# Fitting an antibody to a surface that is part grease, part charge

This site on a bacterial disulfide oxidoreductase asks for two kinds of chemistry at once. One side exposes hydrophobic side chains, which are best shielded from water. The other is rich in carboxylates, which are costly to bury without hydrogen-bond partners. An antibody Fv has to accommodate both.

Target sequence: MKIEKNMTIAQLIQSRPESVSVLLGNGMGCIGCPASQAETIEQASLVHGIDLERLMKELKDNSDEGAAE

Starting Fv: VH: QVQLVQSGAEVKETGESLNISCKVSGNRFKYISISWVRQMPGNGLEWMGRISINYGTINYRPSFQGHVTISADKSTSTAYLQWRSLKASDTAMYYCARETVLKPPRGGKGWGLDIWGQGTMVTVSS VL: EIVMTQSPLTLPVTPGAPASISCRSSQSLLILGLLDLFDWYLQKPGQSPQLLIYLGSNRASGVPDRFSGSGSGTDFTLKISRVEAEDVGVYYCMQLLSGLDFGQGTRLEIK

Predicted starting complex, target first:
Amino acid sequence: MKIEKNMTIAQLIQSRPESVSVLLGNGMGCIGCPASQAETIEQASLVHGIDLERLMKELKDNSDEGAAE
Amino acid sequence: QVQLVQSGAEVKETGESLNISCKVSGNRFKYISISWVRQMPGNGLEWMGRISINYGTINYRPSFQGHVTISADKSTSTAYLQWRSLKASDTAMYYCARETVLKPPRGGKGWGLDIWGQGTMVTVSS
Amino acid sequence: EIVMTQSPLTLPVTPGAPASISCRSSQSLLILGLLDLFDWYLQKPGQSPQLLIYLGSNRASGVPDRFSGSGSGTDFTLKISRVEAEDVGVYYCMQLLSGLDFGQGTRLEIK
């Protein structure tokens, strides 16, 4: 259940639905699209011009704090 | 608990700059996203964009990109909405709102814009 | 951008009667068969908007159980089983899939 850059967007959302808010906040508005859902987090960051390191930190911090509650 | 307190009402003239603020108090989360929502007189709600306070990631509605600037100061947990040059059509109520994370399955918190500021009325005369 | 179309735009209701508001999106808001990225909000006169229903059918904290949300994909409905005076205001649907788009609003009035 760790968030890793080689997870697909679909795997991420299915295992950690709270991640949707982070993905949308980074301008990844195509998460409803099957092609985008099949991309890895790393691939999606390249396609959208997003800093992968920042995206991964946002995803992990958001998920960890949600779980702690 | 969490409160969003906005700066006071503004009366401005066309061409002037403006910076309005939204201070977050009581937040315990590292990831916190603040959206700005415009409501023109007699009209509905219109999302303008959002920012993650602590990471600086910004997402604009395309129609507002280049028209306003969204920013934040993480040391004060404050989000900002800025205009370089106001137009009469910028006359509106401006809300900030927190976009929060849902806690499945018990759902103790909402998803979407669950906490709203009191609004900042901006009046721009020509 | 996703067009959110509400009906009716004005809804006069007798106190104690049920009310129903519909919202249709221009594309499906359902993700992976799991999540409808769709909310309902209420703006009471002179107040900031407040979240009523999130993810199509979940009541936000403090929202009375006379409010219920249903639907999925492109068609969503908000129902109020027995309208009270405090329910007066403008109801907005909102999609969260591609930016945030609000519907035009439905003004609920007591007649």

All structures and outcomes here are model predictions, with no experimental testing behind them. Binder residues carry HC (heavy chain) or LC (light chain), and unprefixed residues belong to the target. Numbering runs sequentially along each chain.

At the start, CDR-L1 covers the hydrophobic patch around Ile13 and Val20, CDR-H1 and CDR-H2 face the acidic stretch from Glu58 to Glu65, and CDR-H3 lies against Pro17 and its neighbours. Each trial is compared with the current lead, initially this design.

## Trial 1: HC T57W + LC L32F

This pair is predicted to be deleterious. HC Trp57 keeps the threonine's hydrogen bond to Glu58 but trades contact with Asn26 for Gly25. LC Phe32 retains the leucine's partners, Ala10, Ile13 and Gln37, and adds Ile31. The rings may be too bulky, though neither can be blamed individually.

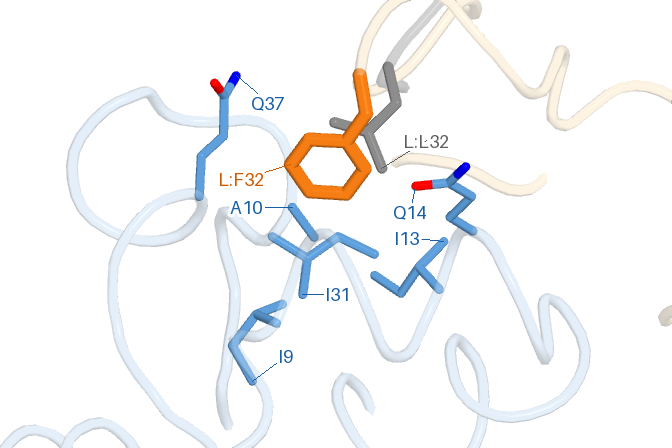
LC L32F near Ala10, Ile13, Ile31 and Gln37, with the old side chain gray, the new one orange and target residues blue. The close-ups each come from a single predicted structure, whose polar contacts are dashed; the text counts only contacts that most of the models share.

## Trial 2: HC F29S

HC F29S is predicted to be beneficial and becomes the current lead. The phenylalanine lay against Glu65 and Glu69, whereas serine only grazes Gly66. Elsewhere, HC Tyr31 gains Asp61, HC Tyr55 gains Arg54 and LC Leu35 gains Pro17, while LC Leu37 loses Val20. The benefit may come from this resettling of the interface.

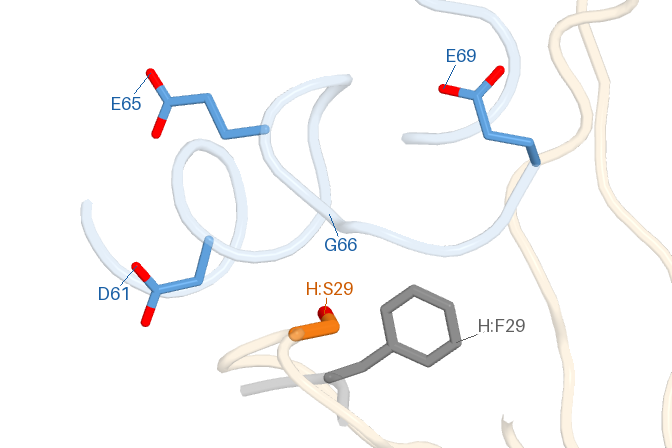
HC F29S with Asp61, Glu65, Gly66 and Glu69.

## Trial 3: HC W111N

The prediction for HC W111N is deleterious. The tryptophan in CDR-H3 spans Pro17, Glu18, Val20 and Ser21, while asparagine reaches only Ser21. A small amide probably cannot replace the broad indole face that covers this part of the helix.

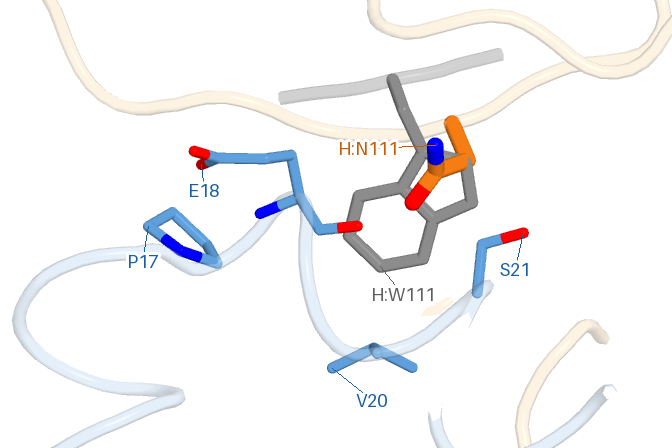
HC W111N beside Pro17, Glu18, Val20 and Ser21.

## Trial 4: HC V101F + LC L32I

Together these mutations are predicted to be deleterious. HC Phe101 extends the valine's contact with Glu18 to Val20 and Ser21, and LC Ile32 adds Gln14. However, the binder shifts, separating HC Trp111 from Glu18, HC Tyr31 from Asp61 and LC Leu35 from Pro17. The new ring may compete for the tryptophan's space, but it is not tested alone.

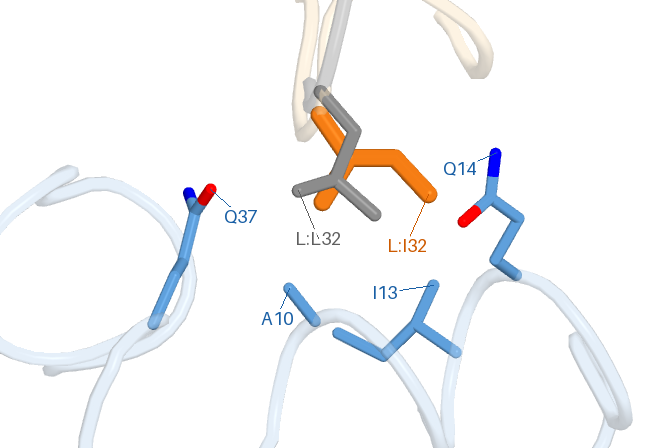
LC L32I among Ala10, Ile13, Gln14 and Gln37.

## Trial 5: LC L32M

LC L32M is predicted to be neutral, so leucine stays. Methionine preserves the contacts with Ala10, Ile13 and Gln37 and adds Gln14, while neighbouring LC Ile31 picks up Gly32. A flexible hydrophobic chain seems to serve as well as leucine.

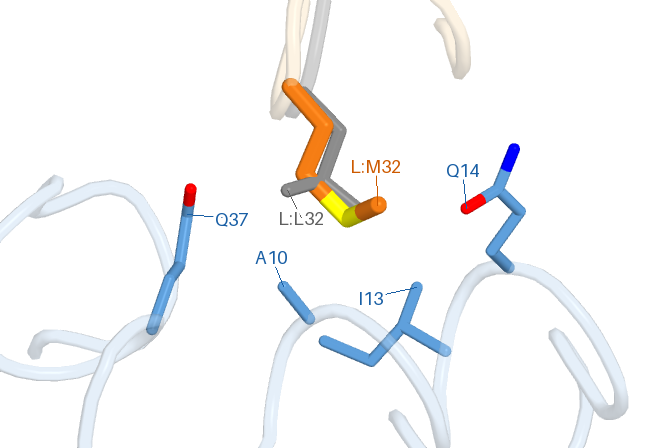
LC L32M with Ala10, Ile13, Gln14 and Gln37.

## Trial 6: HC K30Y + HC S52H

This combination has a deleterious predicted effect. HC Lys30 rests against Asp61, which tyrosine only brushes. Serine and histidine at HC 52 both make marginal contact with Glu58, and HC Trp111 loses Pro17. Removing a positive charge beside an acidic helix is a plausible cost, although the histidine may contribute.

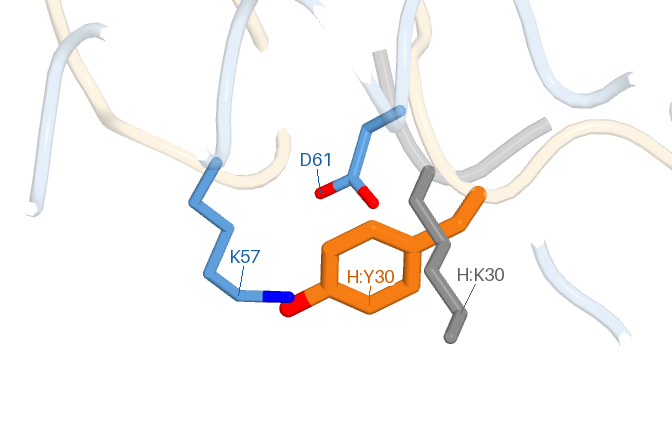
HC K30Y near Lys57 and Asp61.

## Trial 7: HC Y31L + LC L96I

These substitutions are predicted to be deleterious. HC Tyr31 bridges Val22, Glu58, Asp61 and Asn62, but leucine retains only Asn62. LC 96 stays at the fringe of Leu24 either way. The heavy-chain mutation is the likelier cause, since leucine has neither the ring's reach nor a polar group for these neighbours.

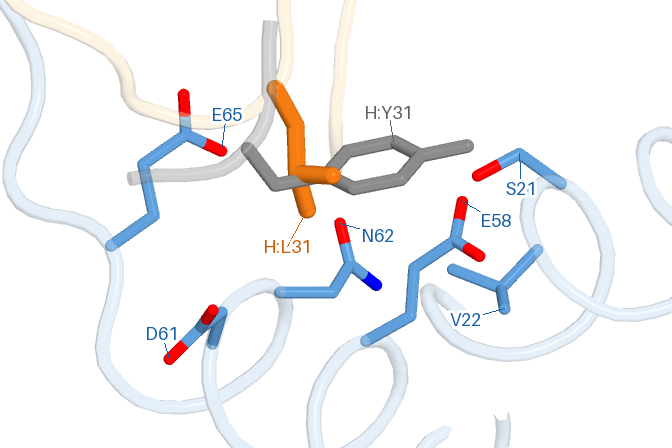
HC Y31L with Val22, Glu58, Asp61 and Asn62.

## Trial 8: LC L34I + LC L100P

This pair is predicted to be beneficial, and both mutations enter the current lead. LC Ile34 sits against Gln14, which leucine only skimmed, and LC Leu37 regains Val20. Neither leucine nor proline at LC 100 makes lasting target contact. Proline could act indirectly by restricting CDR-L3, but this trial cannot apportion the gain.

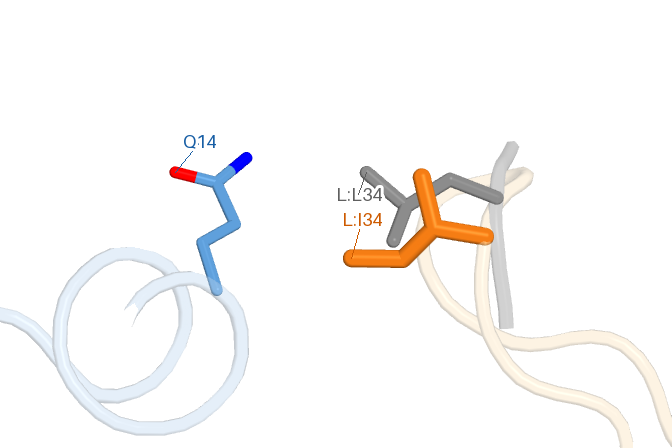
LC L34I beside Gln14.

## Trial 9: HC W111D

HC W111D is predicted to be deleterious. Like asparagine, aspartate keeps Ser21 and gives up Pro17, Glu18 and Val20. LC Ile31 also loses Ile13. A carboxylate near Glu18 may be unwelcome, but the uncharged amide fared poorly too, so lost surface coverage is the simpler explanation.

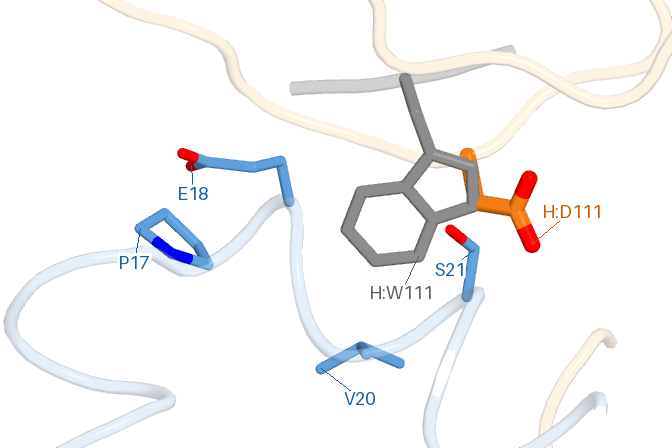
HC W111D with Pro17, Glu18, Val20 and Ser21.

## Trial 10: HC R28E + HC G110S

The predicted effect of this pair is deleterious. HC 28 has no persistent target contact before or after, and HC Ser110 loses the glycine's light touch on Glu18. Next door, HC Lys109 loses its salt bridge to Glu18, though it also moves away from like-charged Arg16. Either an altered CDR-H3 backbone or extra negative charge facing an acidic target could be responsible.

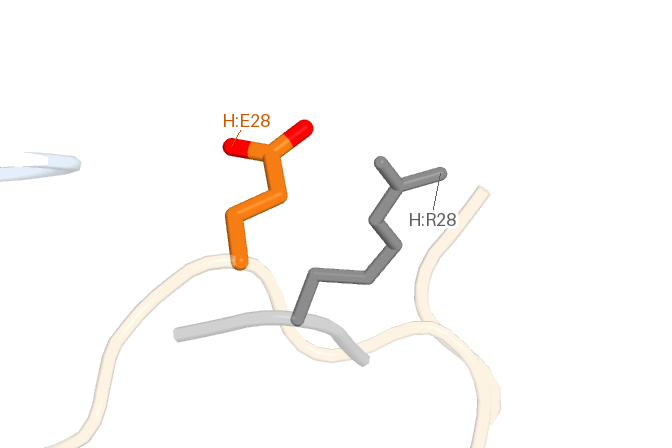
HC R28E, with the old binder overlaid on the new pose and no target residue near enough to draw.

## Trial 11: LC I34L

Reverting LC 34 to leucine is predicted to be neutral, and isoleucine is retained. Both isomers contact Gln14, while HC Lys109 picks up Gly66. Because LC Pro100 is still present, this suggests that the proline supplied much of the gain in trial 8.

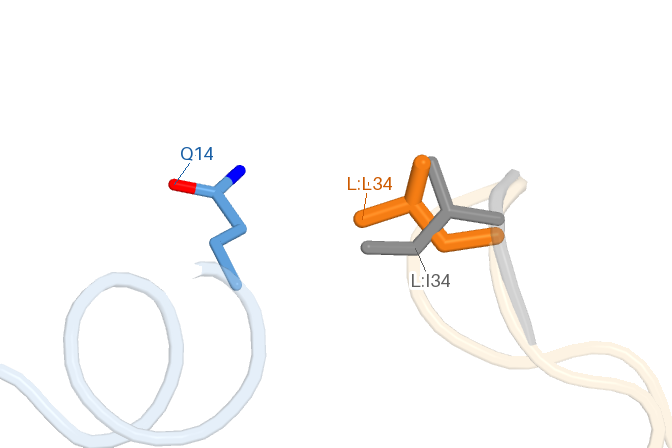
LC I34L next to Gln14.

## Trial 12: LC I31F

LC I31F gives a neutral prediction and is not kept. Phenylalanine holds on to Ile13 and extends to Val20 and Leu24, a sensible hydrophobic match. Meanwhile CDR-H2 gains hydrogen bonds to Arg54 and the Lys57 backbone, but loses contact with Gly25 and Asn26, along with the bond from HC Thr57 to Glu58. Gains and losses may cancel.

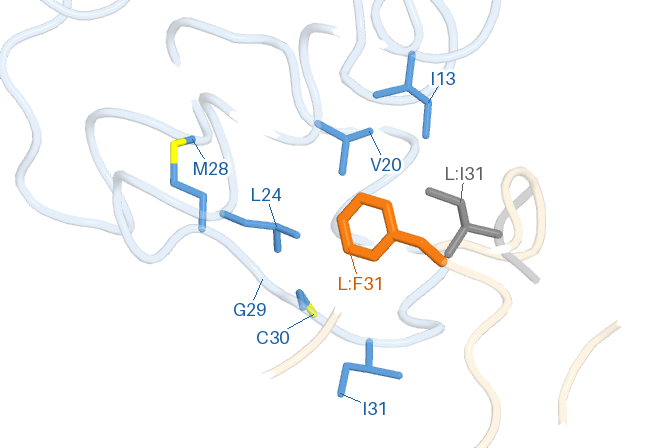
LC I31F near Ile13, Val20, Leu24 and Ile31.

## Trial 13: HC N59Q

HC N59Q is predicted to be neutral, leaving the current lead unchanged. Both amides lie against Gly25, and HC Arg50 gains a hydrogen bond to Ser21. The position apparently tolerates an extra methylene without profiting from it.

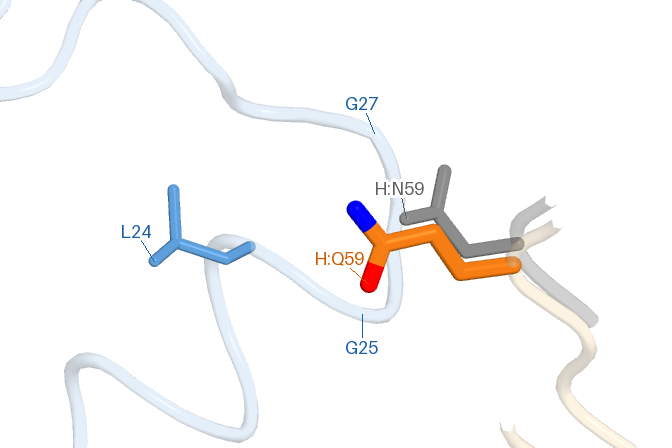
HC N59Q beside Leu24, Gly25 and Gly27.

## Trial 14: HC K109H + HC W111M

This pair is predicted to be strongly deleterious. HC Lys109 forms a salt bridge with Glu18 and a hydrogen bond to the Ser63 backbone, whereas the shorter, mostly uncharged histidine has no stable partner. HC Met111 keeps only Val20 from the tryptophan's footprint. CDR-H3 thus loses polar anchoring and broad coverage together, and their separate costs are unknown.

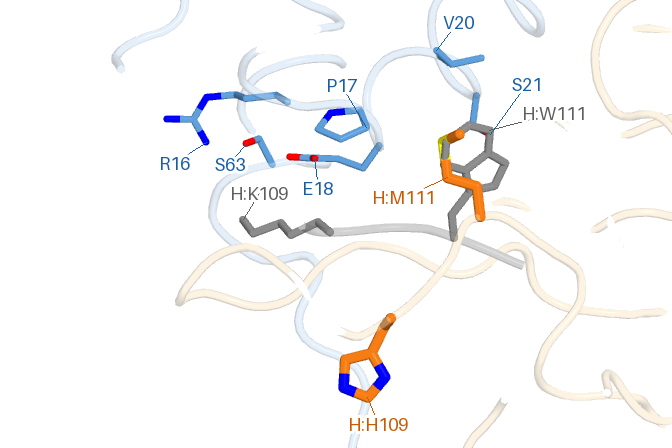
HC K109H + HC W111M with Arg16, Pro17, Glu18, Val20, Ser21 and Ser63.

## Trial 15: HC G110L

Even alone, HC G110L has a strongly deleterious predicted effect. Glycine just skims Glu18, and leucine makes no sustained contact. Farther away, HC Tyr31 loses Asp61, LC Ile31 loses Ile13, and HC Lys30 approaches like-charged Lys57. The small local change hardly explains the penalty. The loop may need a backbone conformation that favors glycine, which would also fit the serine result.

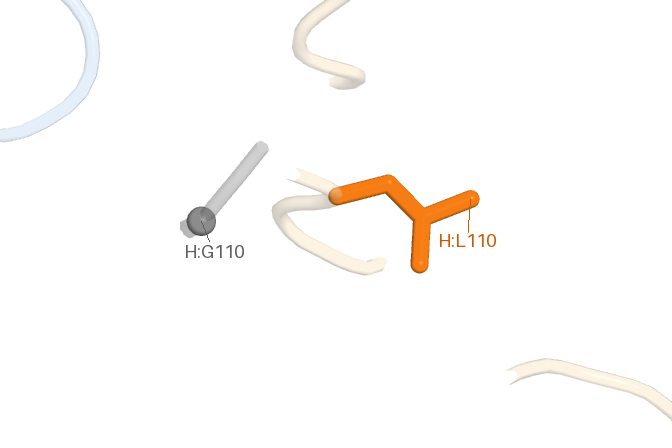
HC G110L, with the old binder superimposed on the new pose and no target residue close enough to show.

## Trial 16: HC Y31N + LC L97W

The combination is predicted to be neutral and is not carried forward. HC Asn31 loses Val22 but keeps Asp61 and hydrogen-bonds to Asn62 and the Glu58 backbone. LC Trp97 turns the leucine's glancing contacts into firmer ones with Ile31 and Gly32, and bonds to the Gly29 backbone. HC Thr57, however, loses its bond to Glu58. Asparagine may suit these polar surroundings better than leucine did, or the tryptophan may be offsetting a loss.

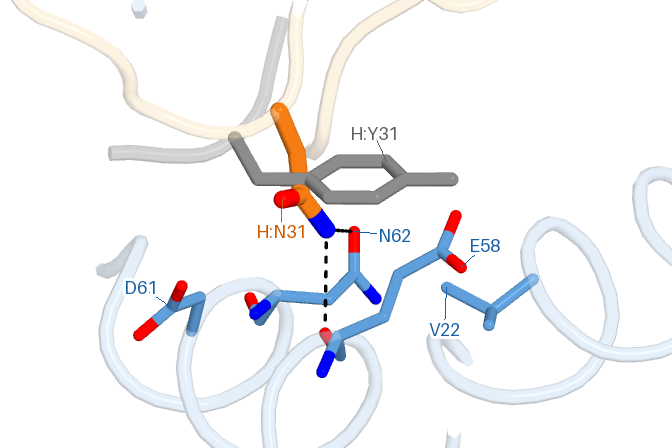
HC Y31N with Val22, Glu58, Asp61 and Asn62.

## Trial 17: HC S29F + HC P105D

This pair is predicted to be beneficial and becomes the current lead. Where serine only brushed Glu65, the restored HC Phe29 lies along Glu65, Ala67 and Ala68. The backbones of HC Lys30 and HC Tyr31 hydrogen-bond to Glu65, and HC Thr57 bonds to Arg54. HC Lys109 leaves Arg16 and gives up its salt bridge to Glu18, while HC Trp111 loses Pro17.

HC 105 has no steady contact as either residue, but removing proline may reshape CDR-H3. Since dropping this phenylalanine helped in trial 2, its value probably depends on context: it now meets alanines in place of Glu69. Neither mutation can take sole credit.

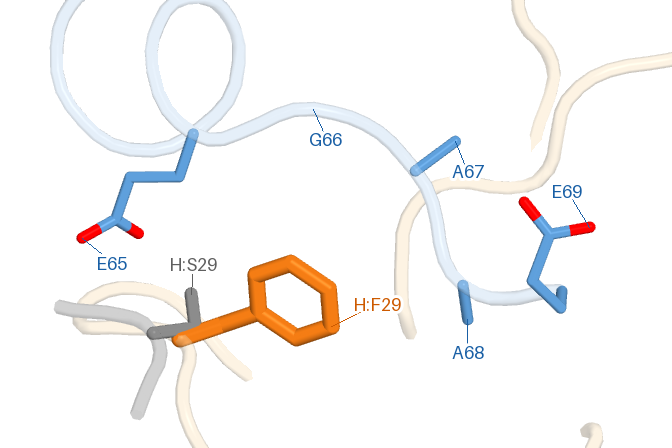
HC S29F with Glu65, Gly66, Ala67, Ala68 and Glu69.

## What this target wants from a binder

The best design comes from trial 17 and is predicted to be far better than the start, with a confidently modelled interface. Its net mutations are HC P105D + LC L34I + LC L100P.

Final Fv: VH: QVQLVQSGAEVKETGESLNISCKVSGNRFKYISISWVRQMPGNGLEWMGRISINYGTINYRPSFQGHVTISADKSTSTAYLQWRSLKASDTAMYYCARETVLKPDRGGKGWGLDIWGQGTMVTVSS VL: EIVMTQSPLTLPVTPGAPASISCRSSQSLLILGILDLFDWYLQKPGQSPQLLIYLGSNRASGVPDRFSGSGSGTDFTLKISRVEAEDVGVYYCMQLLSGPDFGQGTRLEIK

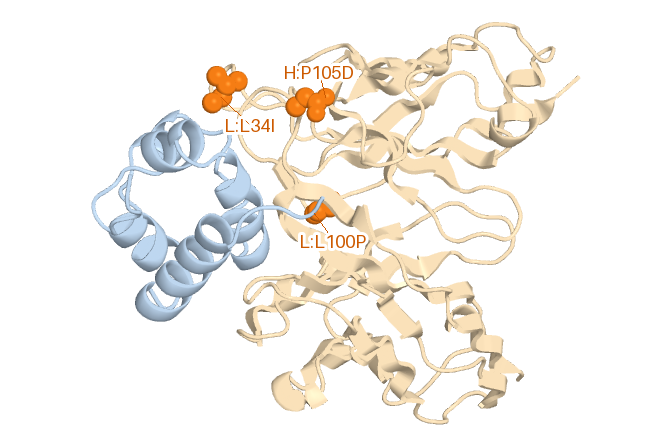
The final complex, with the target pale blue, the binder pale orange and side chains that differ from the start as orange spheres.

The predictions favor a broad aromatic at HC 111 over Glu18, Val20 and Ser21, beside glycine at HC 110 and probably lysine at HC 109. For the acidic helix, they favor side chains capable of polar contacts: HC Lys30, Tyr31, Ser52, Tyr55 and Thr57, although their individual contributions are not isolated.

On the hydrophobic side, medium-sized nonpolar residues suffice, with leucine or methionine at LC 32 and either leucine or isoleucine at LC 34. Residues without direct contact also deserve attention, particularly LC Pro100, and the choice at HC 29 appears to depend on its surroundings.

The clearest things to avoid are a small polar residue at HC 111 and a bulky one at HC 110. Enlarging a side chain merely to reach more of the target brings no predicted benefit here when established contacts elsewhere are lost.